# Design review of a minibinder against an Lrp/AsnC family regulator

## The starting design and its site

The starting design was a minibinder of 66 residues: SPLATIIVPKPENALGVIRVLTKYEVPVVTIDRDLDTGIVIIVVEVLKDERGRRLSEREVAEILAQ

Its target was an Lrp/AsnC family transcriptional regulator from Planctomycetota: MARSRKKKQTNPTSNGNGMSHDFHPDETDQAILQYLQHNGRMTNAELASRVGLSPPSTLERVRKLEDRGIIRGYVALLDPVSVNRGTVVLVSLTLREHGHQPLEAVKEALNSLDEVLSVWHTAGDDDFVAKIAVPDLAAYEQFVSRRLSAIPHISRIRSTIVLSTCKDSTELTLDGPSD

Here is the predicted structure of the unmutated complex.
Amino acid sequence: MARSRKKKQTNPTSNGNGMSHDFHPDETDQAILQYLQHNGRMTNAELASRVGLSPPSTLERVRKLEDRGIIRGYVALLDPVSVNRGTVVLVSLTLREHGHQPLEAVKEALNSLDEVLSVWHTAGDDDFVAKIAVPDLAAYEQFVSRRLSAIPHISRIRSTIVLSTCKDSTELTLDGPSD
Amino acid sequence: SPLATIIVPKPENALGVIRVLTKYEVPVVTIDRDLDTGIVIIVVEVLKDERGRRLSEREVAEILAQ
């Protein structure tokens, strides 16, 4: 019935996926998430052994967690110094004007820059905060002057040089299973 | 550590200032760039010279003038 007789209201109000509403990770799924968060290279055989399931049953659960987007992916974590990206800078950006279009233009520009690792649209006096990694401070200054300063709508760029990274965890705390 | 402030009135000069600070191992703390005025403000840590004496703002400025 894609052509209902009257009109079709095409509001982009997709109310989310009914399957995501029905799917709730159980205690075993949470254990799988915890093991994989800690070691994403753990084999399915080892994971199955730790959670007390057969390898096929474990694989089915892992694939479901991936298909639902609960597991977003698997990546190697690199040492920034070893790959010549040891200069980390936190950048606060202030826009001249606000509104949907200026904000979206700046978001798109920031997301296109490979030197930018993270971007947050923040409340308060700054509009965006970003994390940037570059080889050294001269490279950072060239990046700012050539790329960041060219983004329309930006009035101020405040850079804070990270002296050291004291903690850098990707592991999220999971609610414990109820017995 | 005590801080010193370097005012860079023309933004095109900021790279040269950063390179001199790097050559003399002066740690940069913040860089504040106002895109409407073009003024860049660089805050640095004042380091001790070879005799253990901290470099003053004037001494940092003298290094940058080279």

All structures were computer predictions, and each effect came from comparing modelled interfaces, with nothing measured.

The binder's second strand ran alongside a target strand. Binder residues V29, I31, R33 and L35 made backbone hydrogen bonds with target I161, S159, I157 and S155, respectively. Binder D32, R33 and D36 formed salt bridges with target R156, E141 and R96, in that order. In the loop after the strand, the side chain of L35 rested among target S149, I154, S155 and I157.

The binder's first helix set A14, L15 and I18 against a helical patch of the target made of L137, A138, E141 and Q142. Nearby, binder V28 touched target L137 and I161.

Each round applied one or more swaps to the best binder so far, called the template.

## Target E141 and its surroundings

Round 1 made R33H, which was predicted to stabilize the complex. The arginine's salt bridge with target E141 gave way to a hydrogen bond and close packing against the same glutamate. Contact with target V144 and the backbone bond to I157 remained. The compact ring may have fitted this spot better than a long, flexible side chain. H33 entered the template.

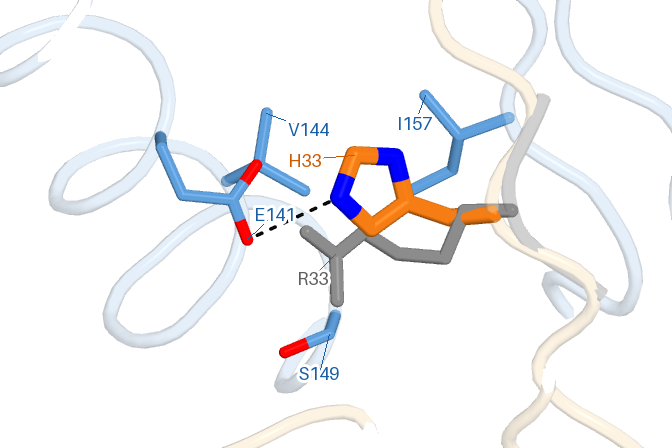
R33H is shown with the old side chain in gray, the new one in orange, and target E141, V144, S149 and I157 in blue. These views use one predicted model apiece and draw its polar contacts as dashes; the text goes by what most predictions agree on, which may be fewer bonds.

Round 2 combined A14G/L15E/L35E, and the result was expected to be a far weaker binder. G14 hardly reached target E141, while E15 lost target Q142 and placed a negative charge beside E141. E35 kept the leucine's neighbours and added a hydrogen bond to target S149. Charge repulsion, a helix loosened by glycine and the cost of burying carboxylates were all plausible causes. The template stayed as it was.

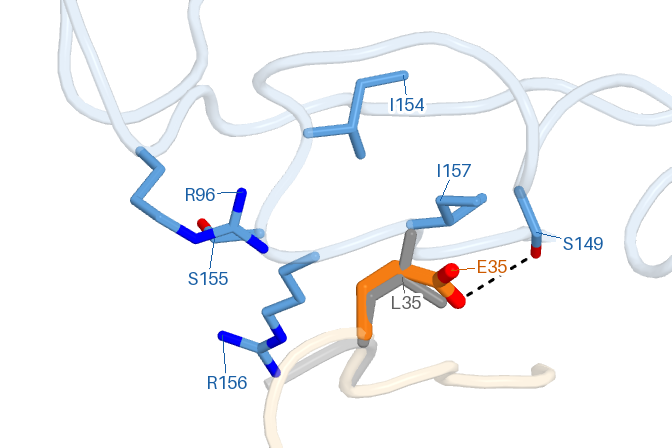
L35E is shown among target R96, S149, I154, S155 and I157.

Round 3 tried A14V alone, and it was predicted to be neutral. Valine leaned on target E141 as alanine had, while binder I18 and H33 stopped packing against that residue. The extra bulk seemed only to redistribute contact, and the swap was not kept.

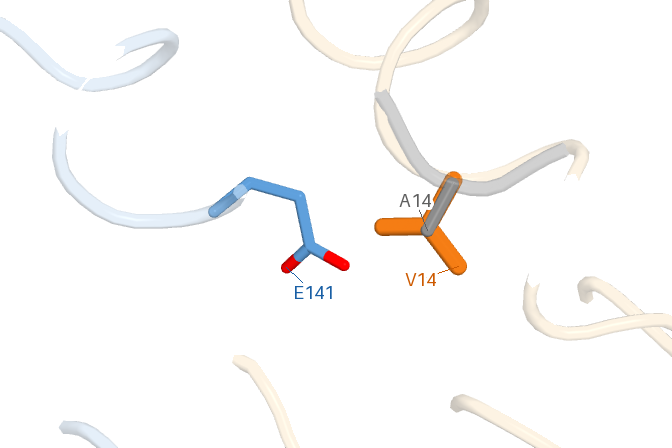
A14V is shown beside target E141.

Round 4, H33R/G52R/L55E, left the design about as likely to bind, by the model. R33 recovered its salt bridge with target E141. Positions 52 and 55, in the binder's second helix, had no consistent contact with the target before or after. Given round 1, those two swaps may have offset the loss of histidine, but the contacts did not show how. The template was unchanged.

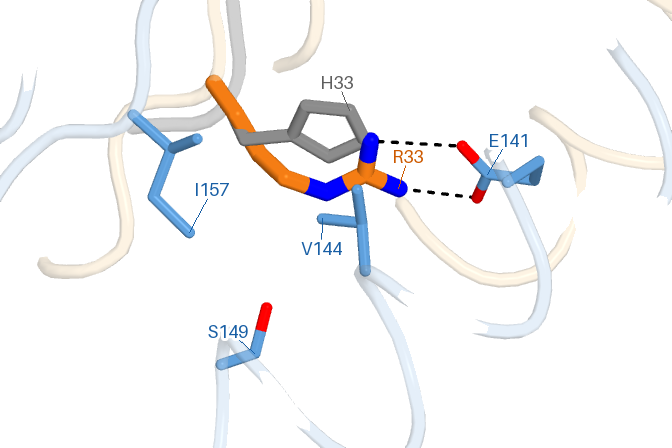
H33R is shown with target E141, V144, S149 and I157.

In round 5, I18Y/T30L/D34I was predicted to destabilize the complex severely. Y18 gained a hydrogen bond to target E141 but gave up the isoleucine's contact with L137. On the strand, L30 reached target R158, and position 34 remained at the fringe of the interface. Losing the nonpolar contact with L137 was one possible cause, though none of the three swaps was tested alone. All were dropped.

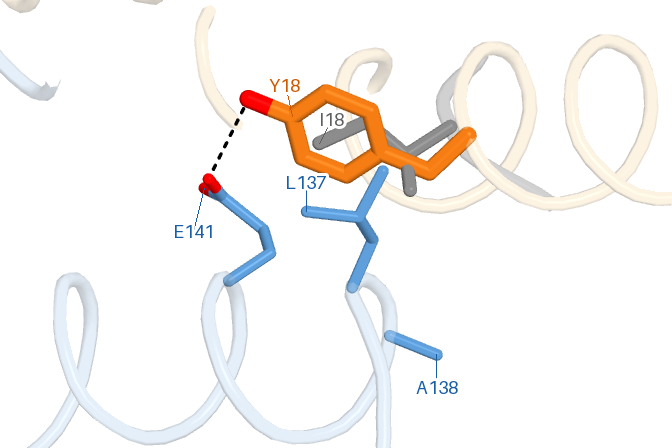
I18Y is shown against target L137, A138 and E141.

## The paired strand and its flanks

Round 6 introduced L3R/V29L/E59A, giving a design expected to be a stronger binder. L29 kept the backbone bond to target I161 and also reached L163, which valine had not. Neither position 3 nor position 59 engaged the target steadily, so the new contact between leucines was the simplest explanation. All three swaps joined the template.

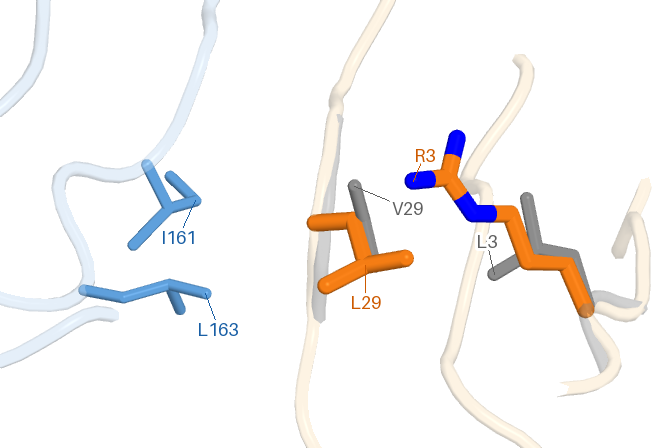
V29L and L3R are shown with target I161 and L163.

Round 7, L15Y/I31T/L35Y, was predicted to be deleterious. Y15 touched the same residues as the leucine had. T31 traded contact with target L137 for an extra hydrogen bond to S159, and Y35 lost touch with target I154. The polar gain may have been poor compensation for the nonpolar contacts lost, even though binder T30 and D34 gained some packing. The swaps were discarded.

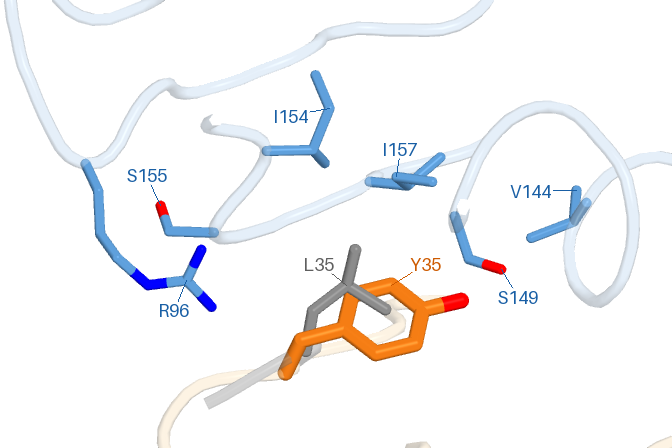
L35Y is shown near target V144, S149, I154, S155 and I157.

With L15I/I31D/D36T in round 8, the design was far less likely to bind, by the model. I15 preserved the leucine's contacts. D31 kept its backbone bond but lost target L137 and brought a negative charge close to E141, while T36 gave up the salt bridge with target R96. The two changes in charge looked the likeliest causes, and the template stood.

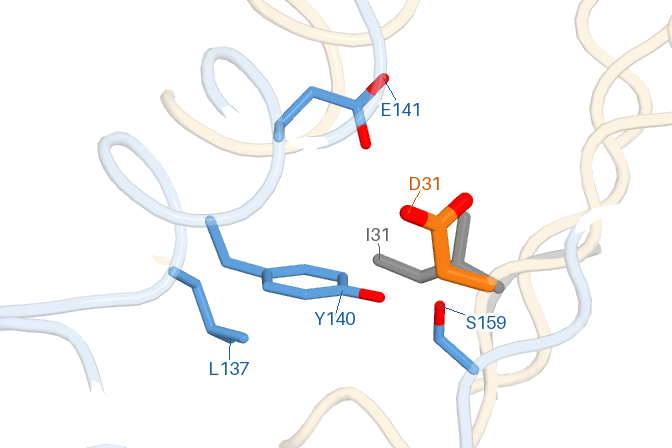
I31D is shown with target L137, Y140, E141 and S159.

Round 9 made A14V/L15V/L29N, and a weaker binder was expected. V14 still met target E141, but the shorter V15 no longer reached target A138 or Q142. N29 held the backbone bond to target I161 and lost L163. Since A14V had been neutral on an earlier template, the reduced packing at positions 15 and 29 was the more probable cause. Nothing was carried forward.

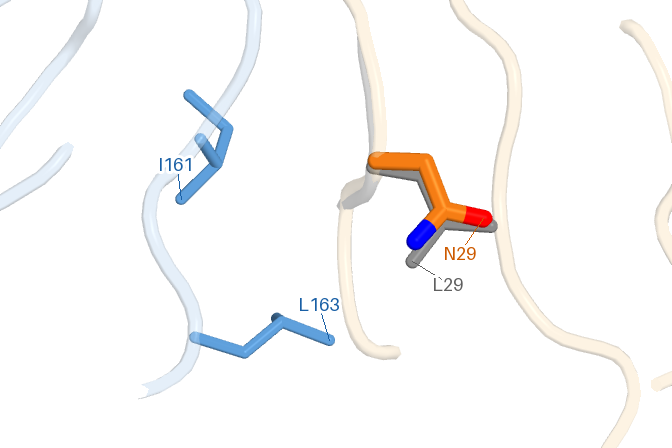
L29N is shown beside target I161 and L163.

## The helical patch from target L137 to V144

In round 10, L15K/I18T/I31D was predicted to be strongly deleterious. K15 replaced the leucine's packing with a hydrogen bond to target Q142, and T18 put a polar group against target L137 and E141. D31 again left target L137 and sat near the like charge of E141. Together the swaps probably stripped this patch of its hydrophobic cover, and they were not kept.

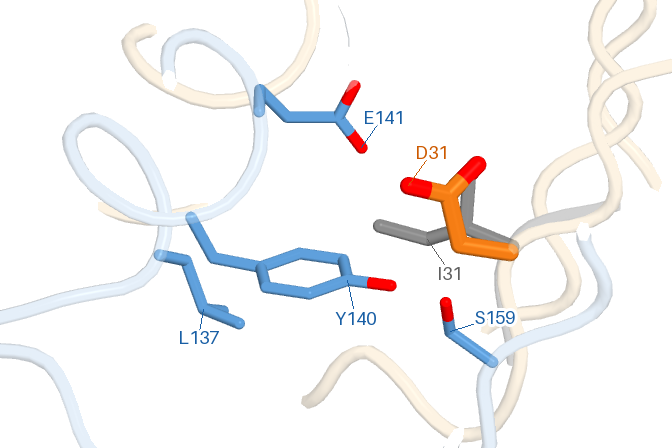
I31D is shown amid target L137, Y140, E141 and S159.

Round 11 tested R19L, which was predicted to leave the stability of the complex about the same. The arginine had only grazed target A138 and Q142, and the leucine only grazed A138. This helix position seemed too peripheral to matter much alone, and the template retained R19.

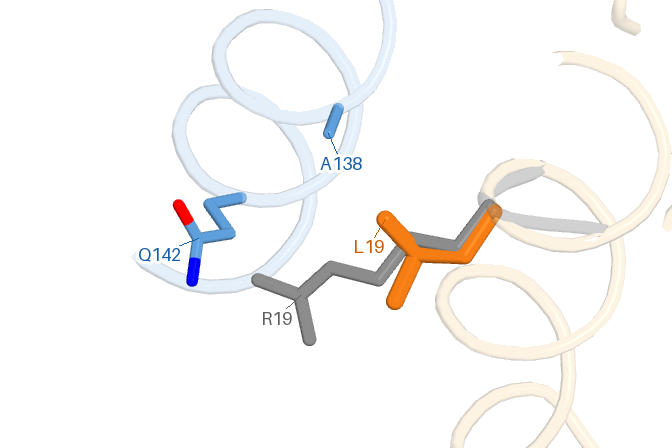
R19L is shown near target A138 and Q142.

Round 12, R19M/V28Y/H33S, made binding far less likely, by the model. The binder could not be placed reliably on the target, so there were no new contacts to interpret. In the template, V28 had touched target L137, and the H33 ring had engaged target E141 and V144. Crowding by tyrosine or a gap left by serine could only be guessed at. The template was retained.

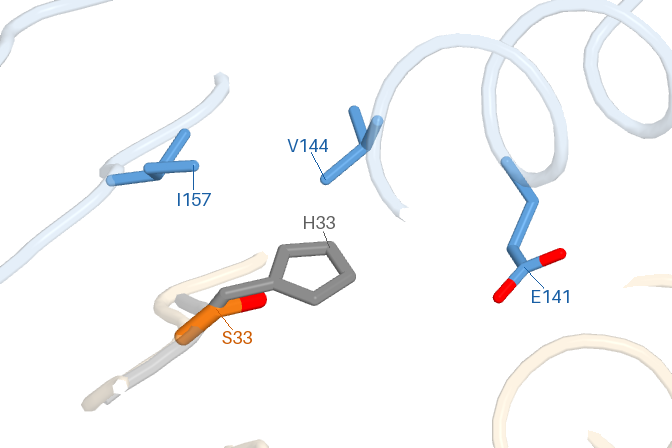
H33S is shown with target E141, V144 and I157.

Round 13 made the single swap I18R, predicted to destabilize the complex greatly. The arginine lay against target L137, A138 and E141 without forming a salt bridge. Its neighbours lost contacts, binder A14 with target E141 and binder L15 with target A138 and Q142. A long, charged side chain apparently disturbed the seating of the helix, despite the opposite charge nearby. I18 stayed.

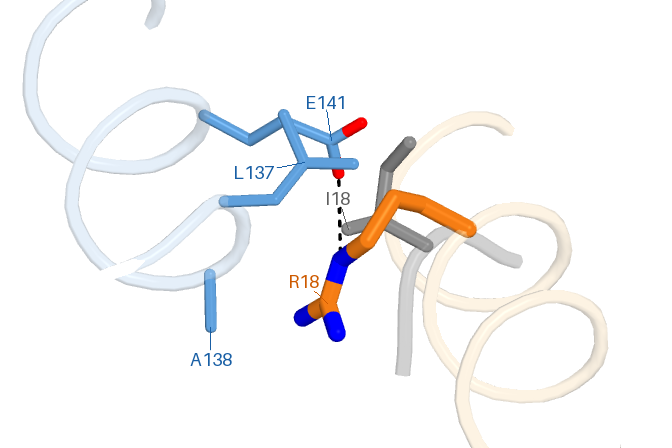
I18R is shown against target L137, A138 and E141.

Round 14 combined A14V/R19L/L55E and was predicted to be beneficial. V14 rested on target E141, L19 just brushed target A138, and E55 made no lasting contact. As in round 3, binder I18 and H33 ceased to pack against E141. Each swap had already appeared in a neutral round, and the contacts did not explain their joint gain. All three entered the template.

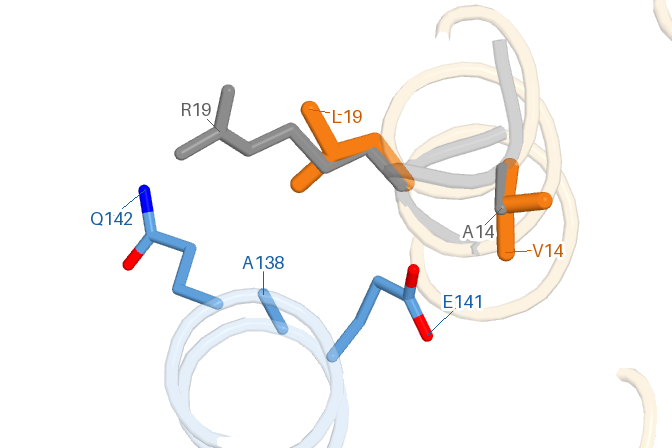
A14V and R19L are shown with target A138, E141 and Q142.

## The two ends of the paired strand

Round 15 made the reversion L29V, and the design was expected to be a weaker binder. The backbone bond to target I161 survived, but contact with target L163 disappeared. This isolated one of the swaps from round 6 and supported the idea that leucine's longer reach mattered. The template kept L29.

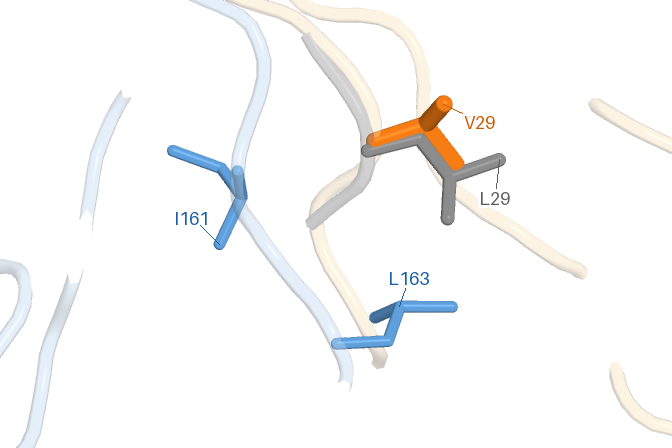
L29V is shown beside target I161 and L163.

In round 16, D36I was predicted to destabilize the complex. Isoleucine lay against target R96 and S155, but could not replace the aspartate's salt bridge with R96. At this loop position, pairing charges appeared to be worth more than adding nonpolar contact, and D36 remained.

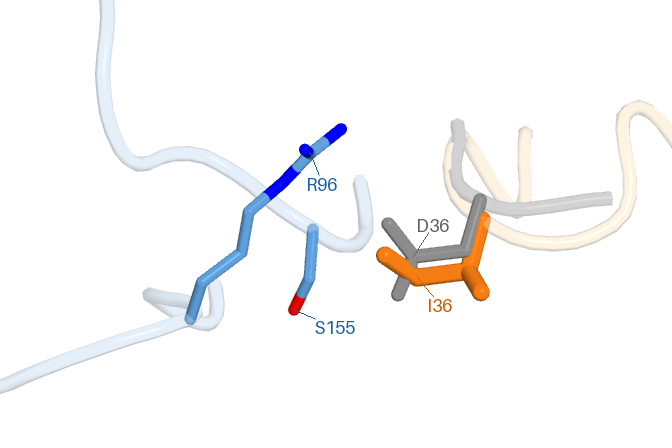
D36I is shown with target R96 and S155.

Round 17, I18V/V28T/L35R, gave a design far less likely to bind, by the model. V18 and T28 both still touched target L137, though one was smaller and the other more polar than before. R35 gained a hydrogen bond to the backbone of target S149 but lost I154 and I157. Leaving those isoleucines was the most visible cost, although poorer cover of L137 may have contributed. The swaps were not adopted.

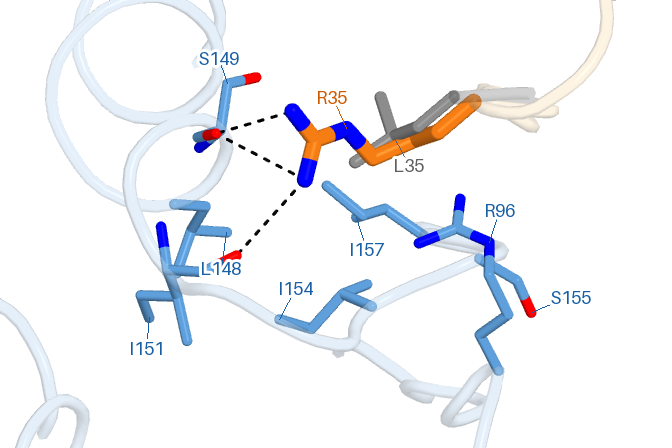
L35R is shown among target L148, S149, I151, I154, S155 and I157.

## The interface as a whole

The best design was the template from round 14. It carried L3R/A14V/R19L/V29L/R33H/L55E/E59A, had a confidently modelled interface, and was expected to be a far stronger binder than the start.

Its sequence was: SPRATIIVPKPENVLGVILVLTKYEVPVLTIDHDLDTGIVIIVVEVLKDERGRRESERAVAEILAQ

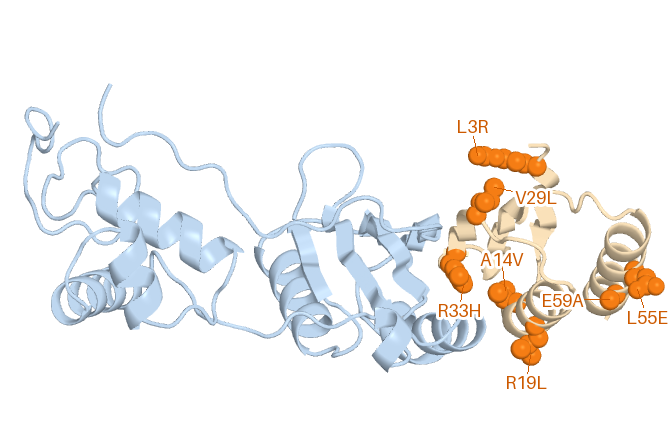
The final complex is shown with the target in pale blue, the binder in pale orange, and the side chains that differ from the start as orange spheres.

The predictions favored a binder whose backbone paired with the target strand at positions 29, 31, 33 and 35, with aliphatic side chains covering the nonpolar surface around it. Leucine at 29 reached target L163, and isoleucine at 18 covered target L137. L15, V28, I31 and L35 also looked worth keeping, though the evidence for them came only from combined swaps. Positions 14 and 19 tolerated valine and leucine, respectively.

Among polar residues, the predictions favored aspartate at 36 opposite target R96, and histidine at 33 opposite target E141, with arginine a workable alternative there. The salt bridge from binder D32 to target R156 persisted but was never tested.

They disfavored arginine at 18 and, within combined swaps, acidic residues at 15 or 31 near target E141 and charged or aromatic replacements for L35. Designs that gained a hydrogen bond while giving up nonpolar packing were repeatedly predicted to bind more weakly.